# Editing a nanobody against an Actinacidiphila monooxygenase

The target is a monooxygenase from Actinacidiphila: MFGLTTRWSLAGTGSDVSDRLREYVGKESQPRFTGRPGLIEKIWTMQPGGFFAGNYLWATEQARSEFVASLATTPSKVTEIVGHGPDIIVEFEVIAVAEGGEGMAGITELGTAFRASA

The starting binder is a nanobody, numbered sequentially along its chain: QVQLVESGGGLVQAGGSLRLSCAASGRTSSIHMTGWFRQAPGKEREFVAAIGLLFGKTYYADSVKGRFTISRDNAKNTVYLQMNSLKPEDTAVYYCAAARIYDTRAYLQELYDYWGQGTQVTVSS

Computed backbone of the complex, before any changes:
């Protein structure tokens, strides 16, 4: 698996930025990435007032490279909301995954735009 | 693996100009930032300039700001350092460095995974 993190600093941003990011993720970004070809998983993470990040697991190195290249030509709505571009972009290799004792049950509750349950 | 080859160094009189090049080869698609560092004899290696390869954002040490310009040609996998108004204190070995991470703290040497062999720049008075 081919990992990618893009992170924006929220330091010094307006007090409403975190709420605007939550709304953007729920209404626009999560549905757009749900079912995306080449993507295994995307997790949005935030420490309000600190940072906001997209964390991606891509199926192939090419899928990751094509997405990274697209960042230069397709401005992120996150950059518009935050008021500046990312402060970190990093690629990584996933060397192992362990499923914990709680399994995956809580993840589907976070993703109303996930595929429908059977 | 990524290999970096610097060129364009040499001897120049104070007030003159030089253009350094850093050509990258190998797995260049994983490189997100390229920087220049320099080391004068008896001194520690210091940051000069860097450029983010995705967005083109540039970073400069205060000592070179306004005199040096970093630029990129992604199609050629090459980064350039245009050095104008050169001073004797700019005399050093200049190293190209590349990072697999983009980080706005571009001056941090530990961010850079690959390093060239260096090219000598000598500025005579």
């Amino acid at each position: 698996m081919f990992g990618l993190t893009t992170r924006w600093s929220l330091a010094g941003t307006g007090s409403d930025v975190s709420d605007r990011l939550r709304e953007y993720v729920g209404k626009e970004s999560q549905p757009r990435f749900t079912g995306r070809p080449g993507l295994i998983e995307k997790i949005w993470t935030m420490q309000p007032g600190g940072f906001f990040a997209g964390n991606y697991l891509w199926a192939t190195e090419q899928a990751r490279s094509e997405f990274v290249a697209s960042l230069a030509t397709t401005p992120s709505k996150v950059t518009e909301i935050v008021g500046h571009g990312p402060d970190i972009i990093v690629e990584f290799e996933v060397i192992a995954v362990a499923e914990g004792g709680e399994g995956m049950a809580g993840i589907t509750e976070l993703g109303t735009a996930f595929r429908a349950s059977a | 693996q990524v290999q970096l080859v610097e060129s364009g160094g040499g001897l120049v009189q104070a007030g003159g100009s030089l253009r350094l090049s850093c050509a990258a080869s190998g797995r260049t698609s994983s490189i997100h930032m390229t920087g220049w560092f320099r080391q004068a004899p008896g001194k520690e290696r210091e940051f000069v300039a860097a450029i983010g390869l995705l967005f083109g954002k540039t970073y400069y040490a205060d000592s070179v700001k306004g005199r040096f310009t970093i630029s990129r040609d992604n199609a050629k996998n090459t980064v350039y350092l245009q050095m104008n108004s050169l001073k004797p204190e700019d005399t050093a070995v200049y190293y190209c460095a590349a990072a697999r991470i983009y980080d706005t703290r571009a001056y941090l040497q530990e961010l850079y995974d690959y390093w060239g062999q260096g090219t000598q720049v000598t500025v005579s008075s």

Every structure and outcome here is a computed prediction, and none comes from a binding measurement.

## Asp103→Thr

What happens when the binder's Asp103, in CDR3, becomes threonine? The candidate ranks worse than the starting design. The aspartate only grazes the target's Asp87 and Ile88, yet with threonine the binder has no reliable pose. Such light contacts do not explain the loss, so aspartate may instead help shape the loop. The starting design stays.

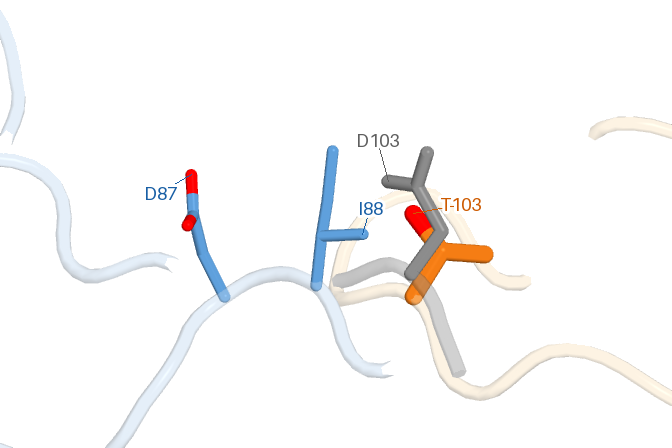
Asp103→Thr near the target's Asp87 and Ile88, with the old side chain in gray, the new one in orange and target residues in blue. Dashes in these pictures mark polar contacts in a single prediction; the text counts only contacts that most of the models share.

## His32→Leu

How does leucine compare with the binder's His32, in CDR1? It ranks about the same. Histidine rests against the target's Glu91 and hydrogen-bonds to it, whereas leucine gives up that residue and leans on Ile89. A nonpolar contact seems to make up for a polar one, and His32 is retained.

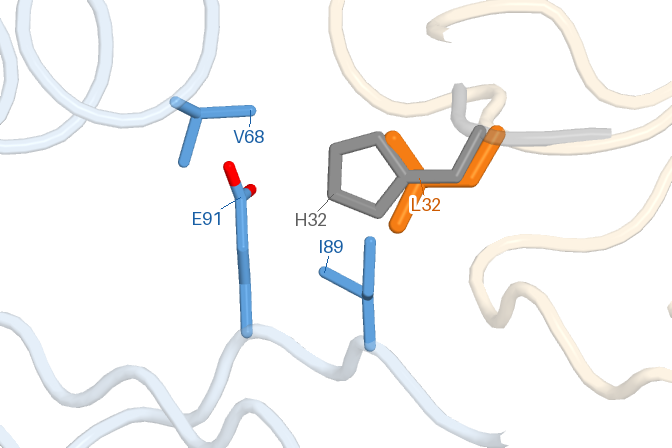
His32→Leu beside the target's Val68, Ile89 and Glu91.

## Phe55→Leu

What if the binder's Phe55, in CDR2, becomes leucine? The edit is predicted to strengthen binding. Phenylalanine lies against the target's Leu71 and Ala72, in a helix, as well as Pro86 and Ile89. Leucine keeps only Pro86, so the contacts do not account for the gain, though its shape may be easier to accommodate. Leu55 is carried forward.

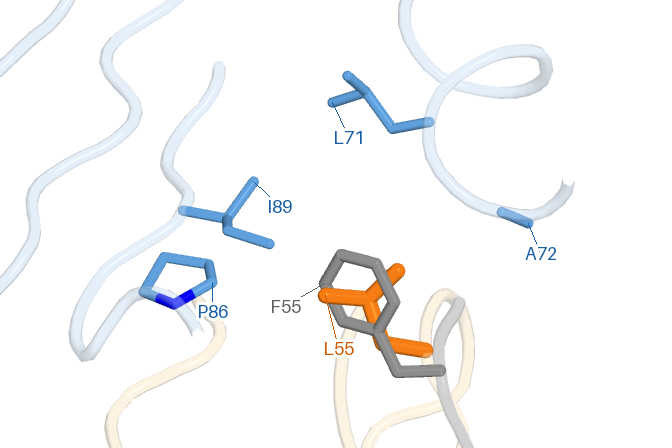
Phe55→Leu with the target's Leu71, Ala72, Pro86 and Ile89.

## Tyr102→Gly

What follows from replacing the binder's Tyr102, in CDR3, with glycine? The candidate scores far below the best design so far. Tyrosine sits along the target strand formed by Asp87, Ile88 and Ile89, and its backbone hydrogen-bonds to that of Ile89. With glycine, no dependable pose emerges. Losing the ring and loosening the backbone could both undermine this pairing, and the edit is dropped.

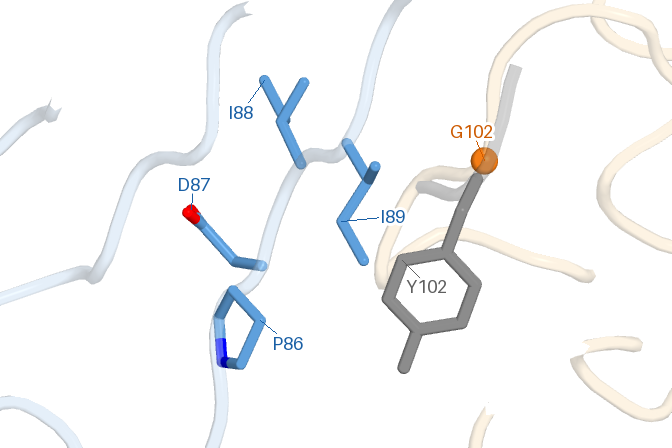
Tyr102→Gly, laid onto the earlier design's pose, with the target's Pro86, Asp87, Ile88 and Ile89.

## Ile101→Met

Does it matter whether the binder has isoleucine or methionine at position 101 of CDR3? The ranking hardly moves. Isoleucine touches the target's Ile88 and Val90, while the unbranched methionine touches just Val90. Either hydrophobic side chain appears adequate for this nonpolar patch, and the best design so far is unchanged.

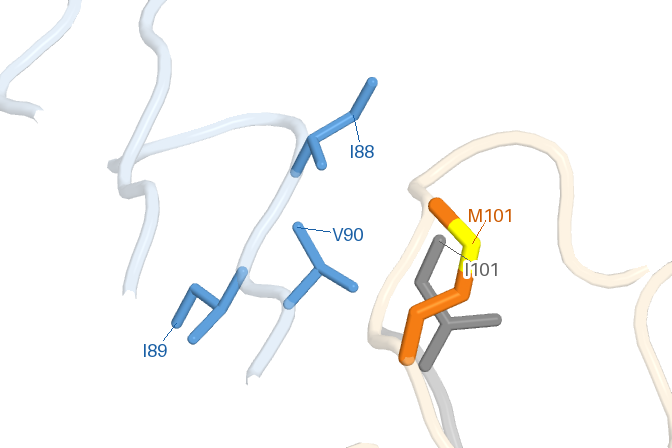
Ile101→Met next to the target's Ile88, Ile89 and Val90.

## Arg105→Asn

How does the binder fare with asparagine in place of Arg105, in CDR3? It underperforms in silico. Neither residue makes lasting contact with the target, so the contacts offer no explanation. Arginine might support the loop, or its positive charge might complement the target's acidic residues from a distance. Arg105 stays.

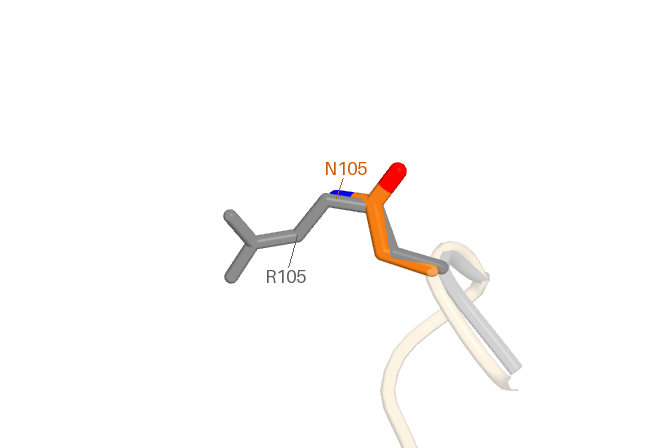
Arg105→Asn, with no target residue close enough to be drawn.

## Tyr102→Phe and Asp103→Thr

What comes of pairing Tyr102→Phe with Asp103→Thr in the binder's CDR3? The candidate ranks far worse and is set aside. Previously, Tyr102 lay along the target's Asp87, Ile88 and Ile89, with Asp103 brushing the strand. Now the binder cannot be placed with confidence. Thr103 was already unfavorable alone in the starting design, so this result cannot be pinned on phenylalanine.

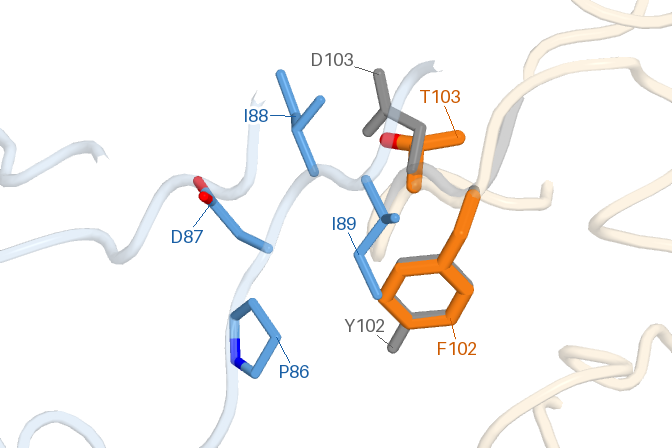
Tyr102→Phe and Asp103→Thr near the target's Pro86, Asp87, Ile88 and Ile89.

## Ile101→Met and Thr104→Ser

And if Ile101→Met comes together with Thr104→Ser, also in the binder's CDR3? This pair outperforms the best design so far in silico, and both edits are kept. Methionine again holds the target's Val90 while letting go of Ile88. Serine, like threonine, rests on the target's Asp87 and forms a backbone-to-backbone hydrogen bond with it.

Since Met101 alone made little difference, the gain probably comes from serine or from the combination. No new contact explains it, but shedding threonine's methyl group may let the loop settle more easily.

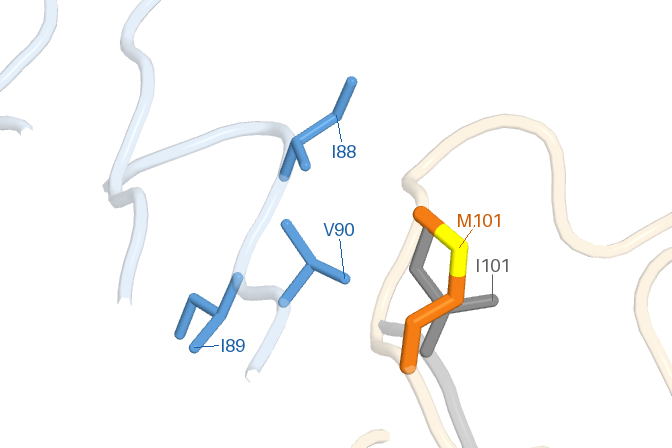
Ile101→Met, one edit of the pair, with the target's Ile88, Ile89 and Val90.

## Tyr102→Ile

Can isoleucine stand in for the binder's Tyr102? The edit is predicted to weaken binding greatly and is discarded. Where tyrosine covered the target's Asp87, Ile88 and Ile89 and paired with the Ile89 backbone, isoleucine yields no trustworthy pose. Hydrophobicity alone seems insufficient, perhaps because a branched side chain cannot lie along the strand as a flat ring does.

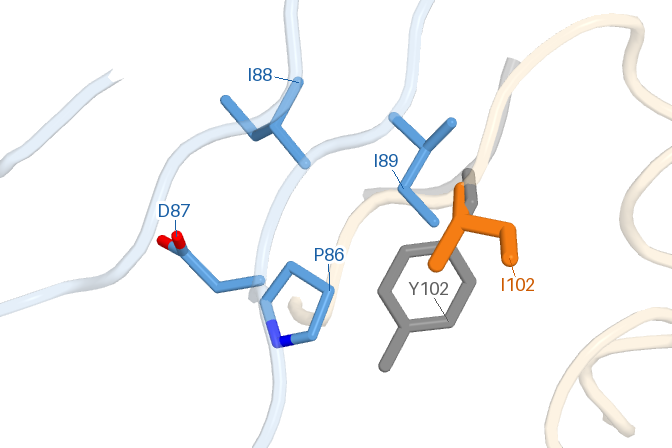
Tyr102→Ile with the target's Pro86, Asp87, Ile88 and Ile89.

## Leu55→Met and Tyr102→Phe

Where does the binder land with Leu55→Met in CDR2 and Tyr102→Phe in CDR3? It scores far below the best design so far, and neither edit is adopted. Methionine keeps leucine's contact with the target's Pro86 and also reaches Leu71. Phenylalanine preserves tyrosine's packing on Asp87, Ile88 and Ile89, along with the backbone bond. The contacts leave the drop unexplained, and this candidate cannot separate the two edits.

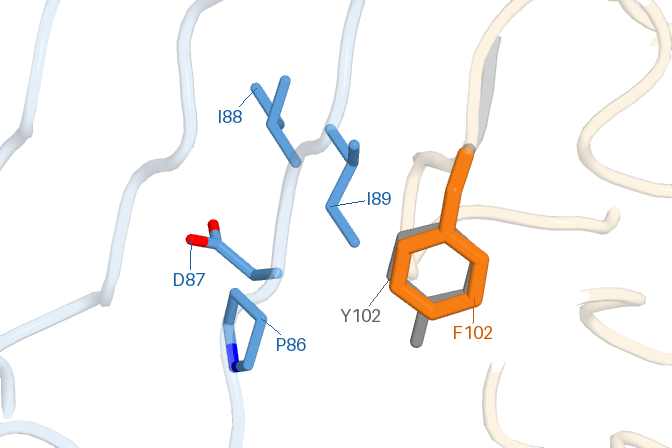
Tyr102→Phe, one edit of the pair, beside the target's Pro86, Asp87, Ile88 and Ile89.

## His32→Tyr

What does tyrosine do in place of the binder's His32? The candidate ranks better, becoming the best design so far. At this stage, histidine offers only a hydrogen bond to the target's Glu91. Tyrosine also bonds to Glu91, and it packs against Val68, Ile89 and Glu91 as well. A larger ring with a polar tip plausibly suits a spot where nonpolar residues adjoin an acidic one.

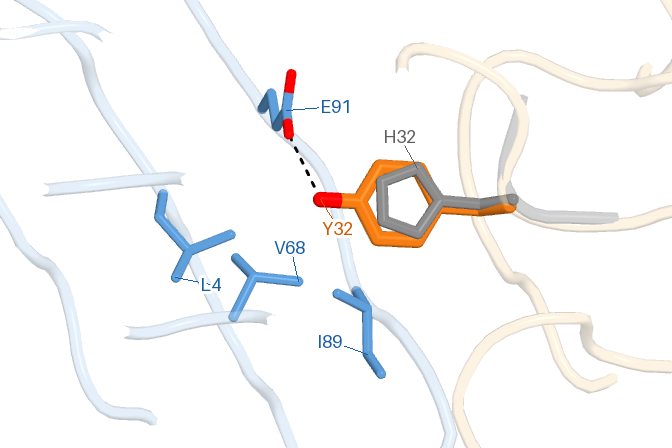
His32→Tyr among the target's Leu4, Val68, Ile89 and Glu91.

## Ser104→Arg

How does arginine serve in place of the binder's Ser104? It is predicted to weaken binding, so serine remains. Both residues rest on the target's Asp87 and hydrogen-bond to it through the backbone. Despite the opposite charges, no salt bridge appears. The unchanged contacts do not reveal the cause, but a long side chain may be costly to accommodate here.

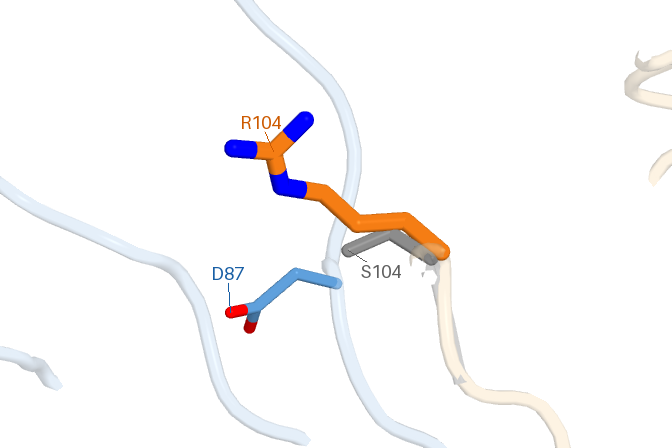
Ser104→Arg next to the target's Asp87.

## Tyr102→Phe

What does Tyr102→Phe do to the binder on its own? The candidate scores about level with the best design so far, which keeps tyrosine. Phenylalanine makes the same contacts with the target's Asp87, Ile88 and Ile89, including the backbone bond, so the hydroxyl looks dispensable. This casts suspicion on Thr103 and Met55 in the earlier pairs, although those designs also differed elsewhere.

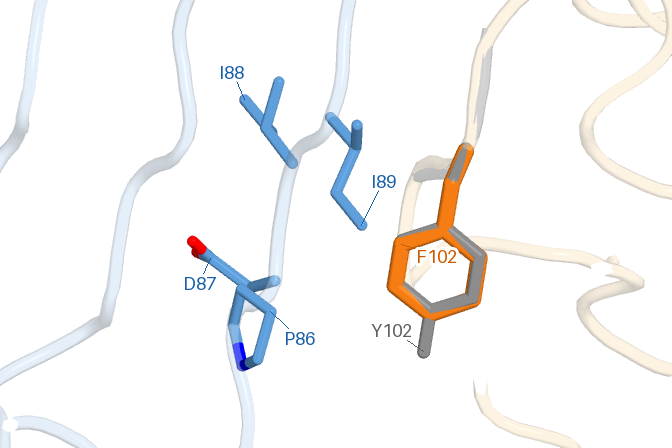
Tyr102→Phe with the target's Pro86, Asp87, Ile88 and Ile89.

## Tyr32→Leu

What is the effect of turning the binder's Tyr32 into leucine? The candidate ranks far worse, and Tyr32 stays. Leucine still touches the target's Ile89 but loses Val68 and Glu91, hydrogen bond included. Leucine matched histidine earlier, but it now faces tyrosine, which seems to supply both the nonpolar and the polar contact.

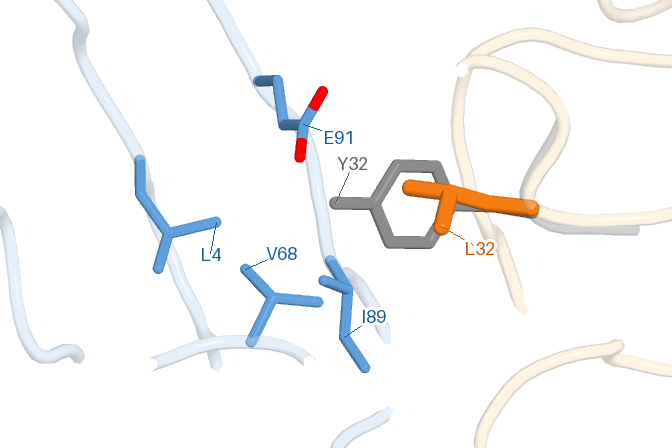
Tyr32→Leu among the target's Leu4, Val68, Ile89 and Glu91.

## Tyr102→Trp

How about tryptophan in place of the binder's Tyr102? It underperforms by a wide margin in silico and is not kept. Tryptophan retains the target's Ile88 and Ile89 and the backbone pairing, and adds a hydrogen bond to the backbone of Pro86. However, it no longer packs on Asp87. The double ring may fit the strand poorly enough to outweigh the new bond.

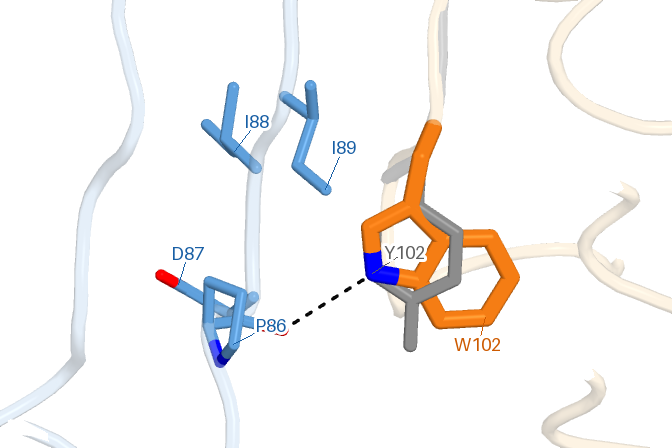
Tyr102→Trp beside the target's Pro86, Asp87, Ile88 and Ile89.

## Leu55→Val

What happens if the binder's Leu55 becomes valine? Predicted binding weakens sharply, so leucine is retained. Leucine sits against the target's Pro86, whereas valine loses that contact and only skims Leu71 and Ala72. Its shorter side chain probably cannot reach the proline.

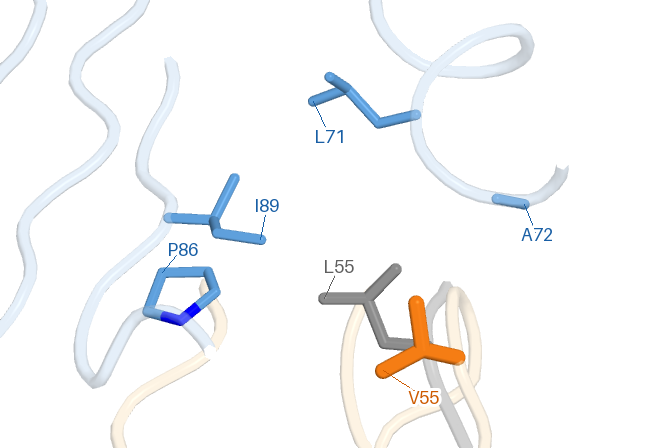
Leu55→Val with the target's Leu71, Ala72, Pro86 and Ile89.

## The final design

The best design overall carries His32→Tyr, Phe55→Leu, Ile101→Met and Thr104→Ser. It ranks far better than the starting design, and its interface is predicted with confidence.

Its sequence is: QVQLVESGGGLVQAGGSLRLSCAASGRTSSIYMTGWFRQAPGKEREFVAAIGLLLGKTYYADSVKGRFTISRDNAKNTVYLQMNSLKPEDTAVYYCAAARMYDSRAYLQELYDYWGQGTQVTVSS

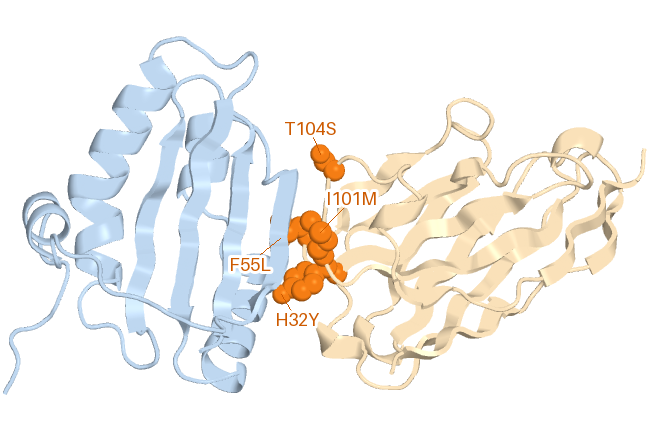
The whole final complex, with the target in pale blue, the binder in pale orange and the side chains that differ from the start as orange spheres.

## What this target wants from a binder

The predictions favor a CDR3 that lies along the target's strand from Asp87 to Val90, with backbone hydrogen bonds from binder position 102 to Ile89 and from 104 to Asp87. Position 102 does best with a single aromatic ring, tyrosine or phenylalanine. Position 101 accepts isoleucine or methionine against the target's Val90, and a small serine at 104 is favored in combination with Met101.

Around that strand, the predictions favor tyrosine at binder position 32, spanning the target's Val68, Ile89 and Glu91, and leucine at 55, against Pro86. The binder's Leu54 covers the target's helical Val68, Leu71 and Ala72, though no alternative was tried there.

In the binder, the predictions argue against glycine, isoleucine or tryptophan at 102, arginine at 104, leucine in place of Tyr32, and valine or possibly methionine at 55. They also favor keeping Asp103 and Arg105, whose replacements rank worse even though these residues have little or no contact with the target.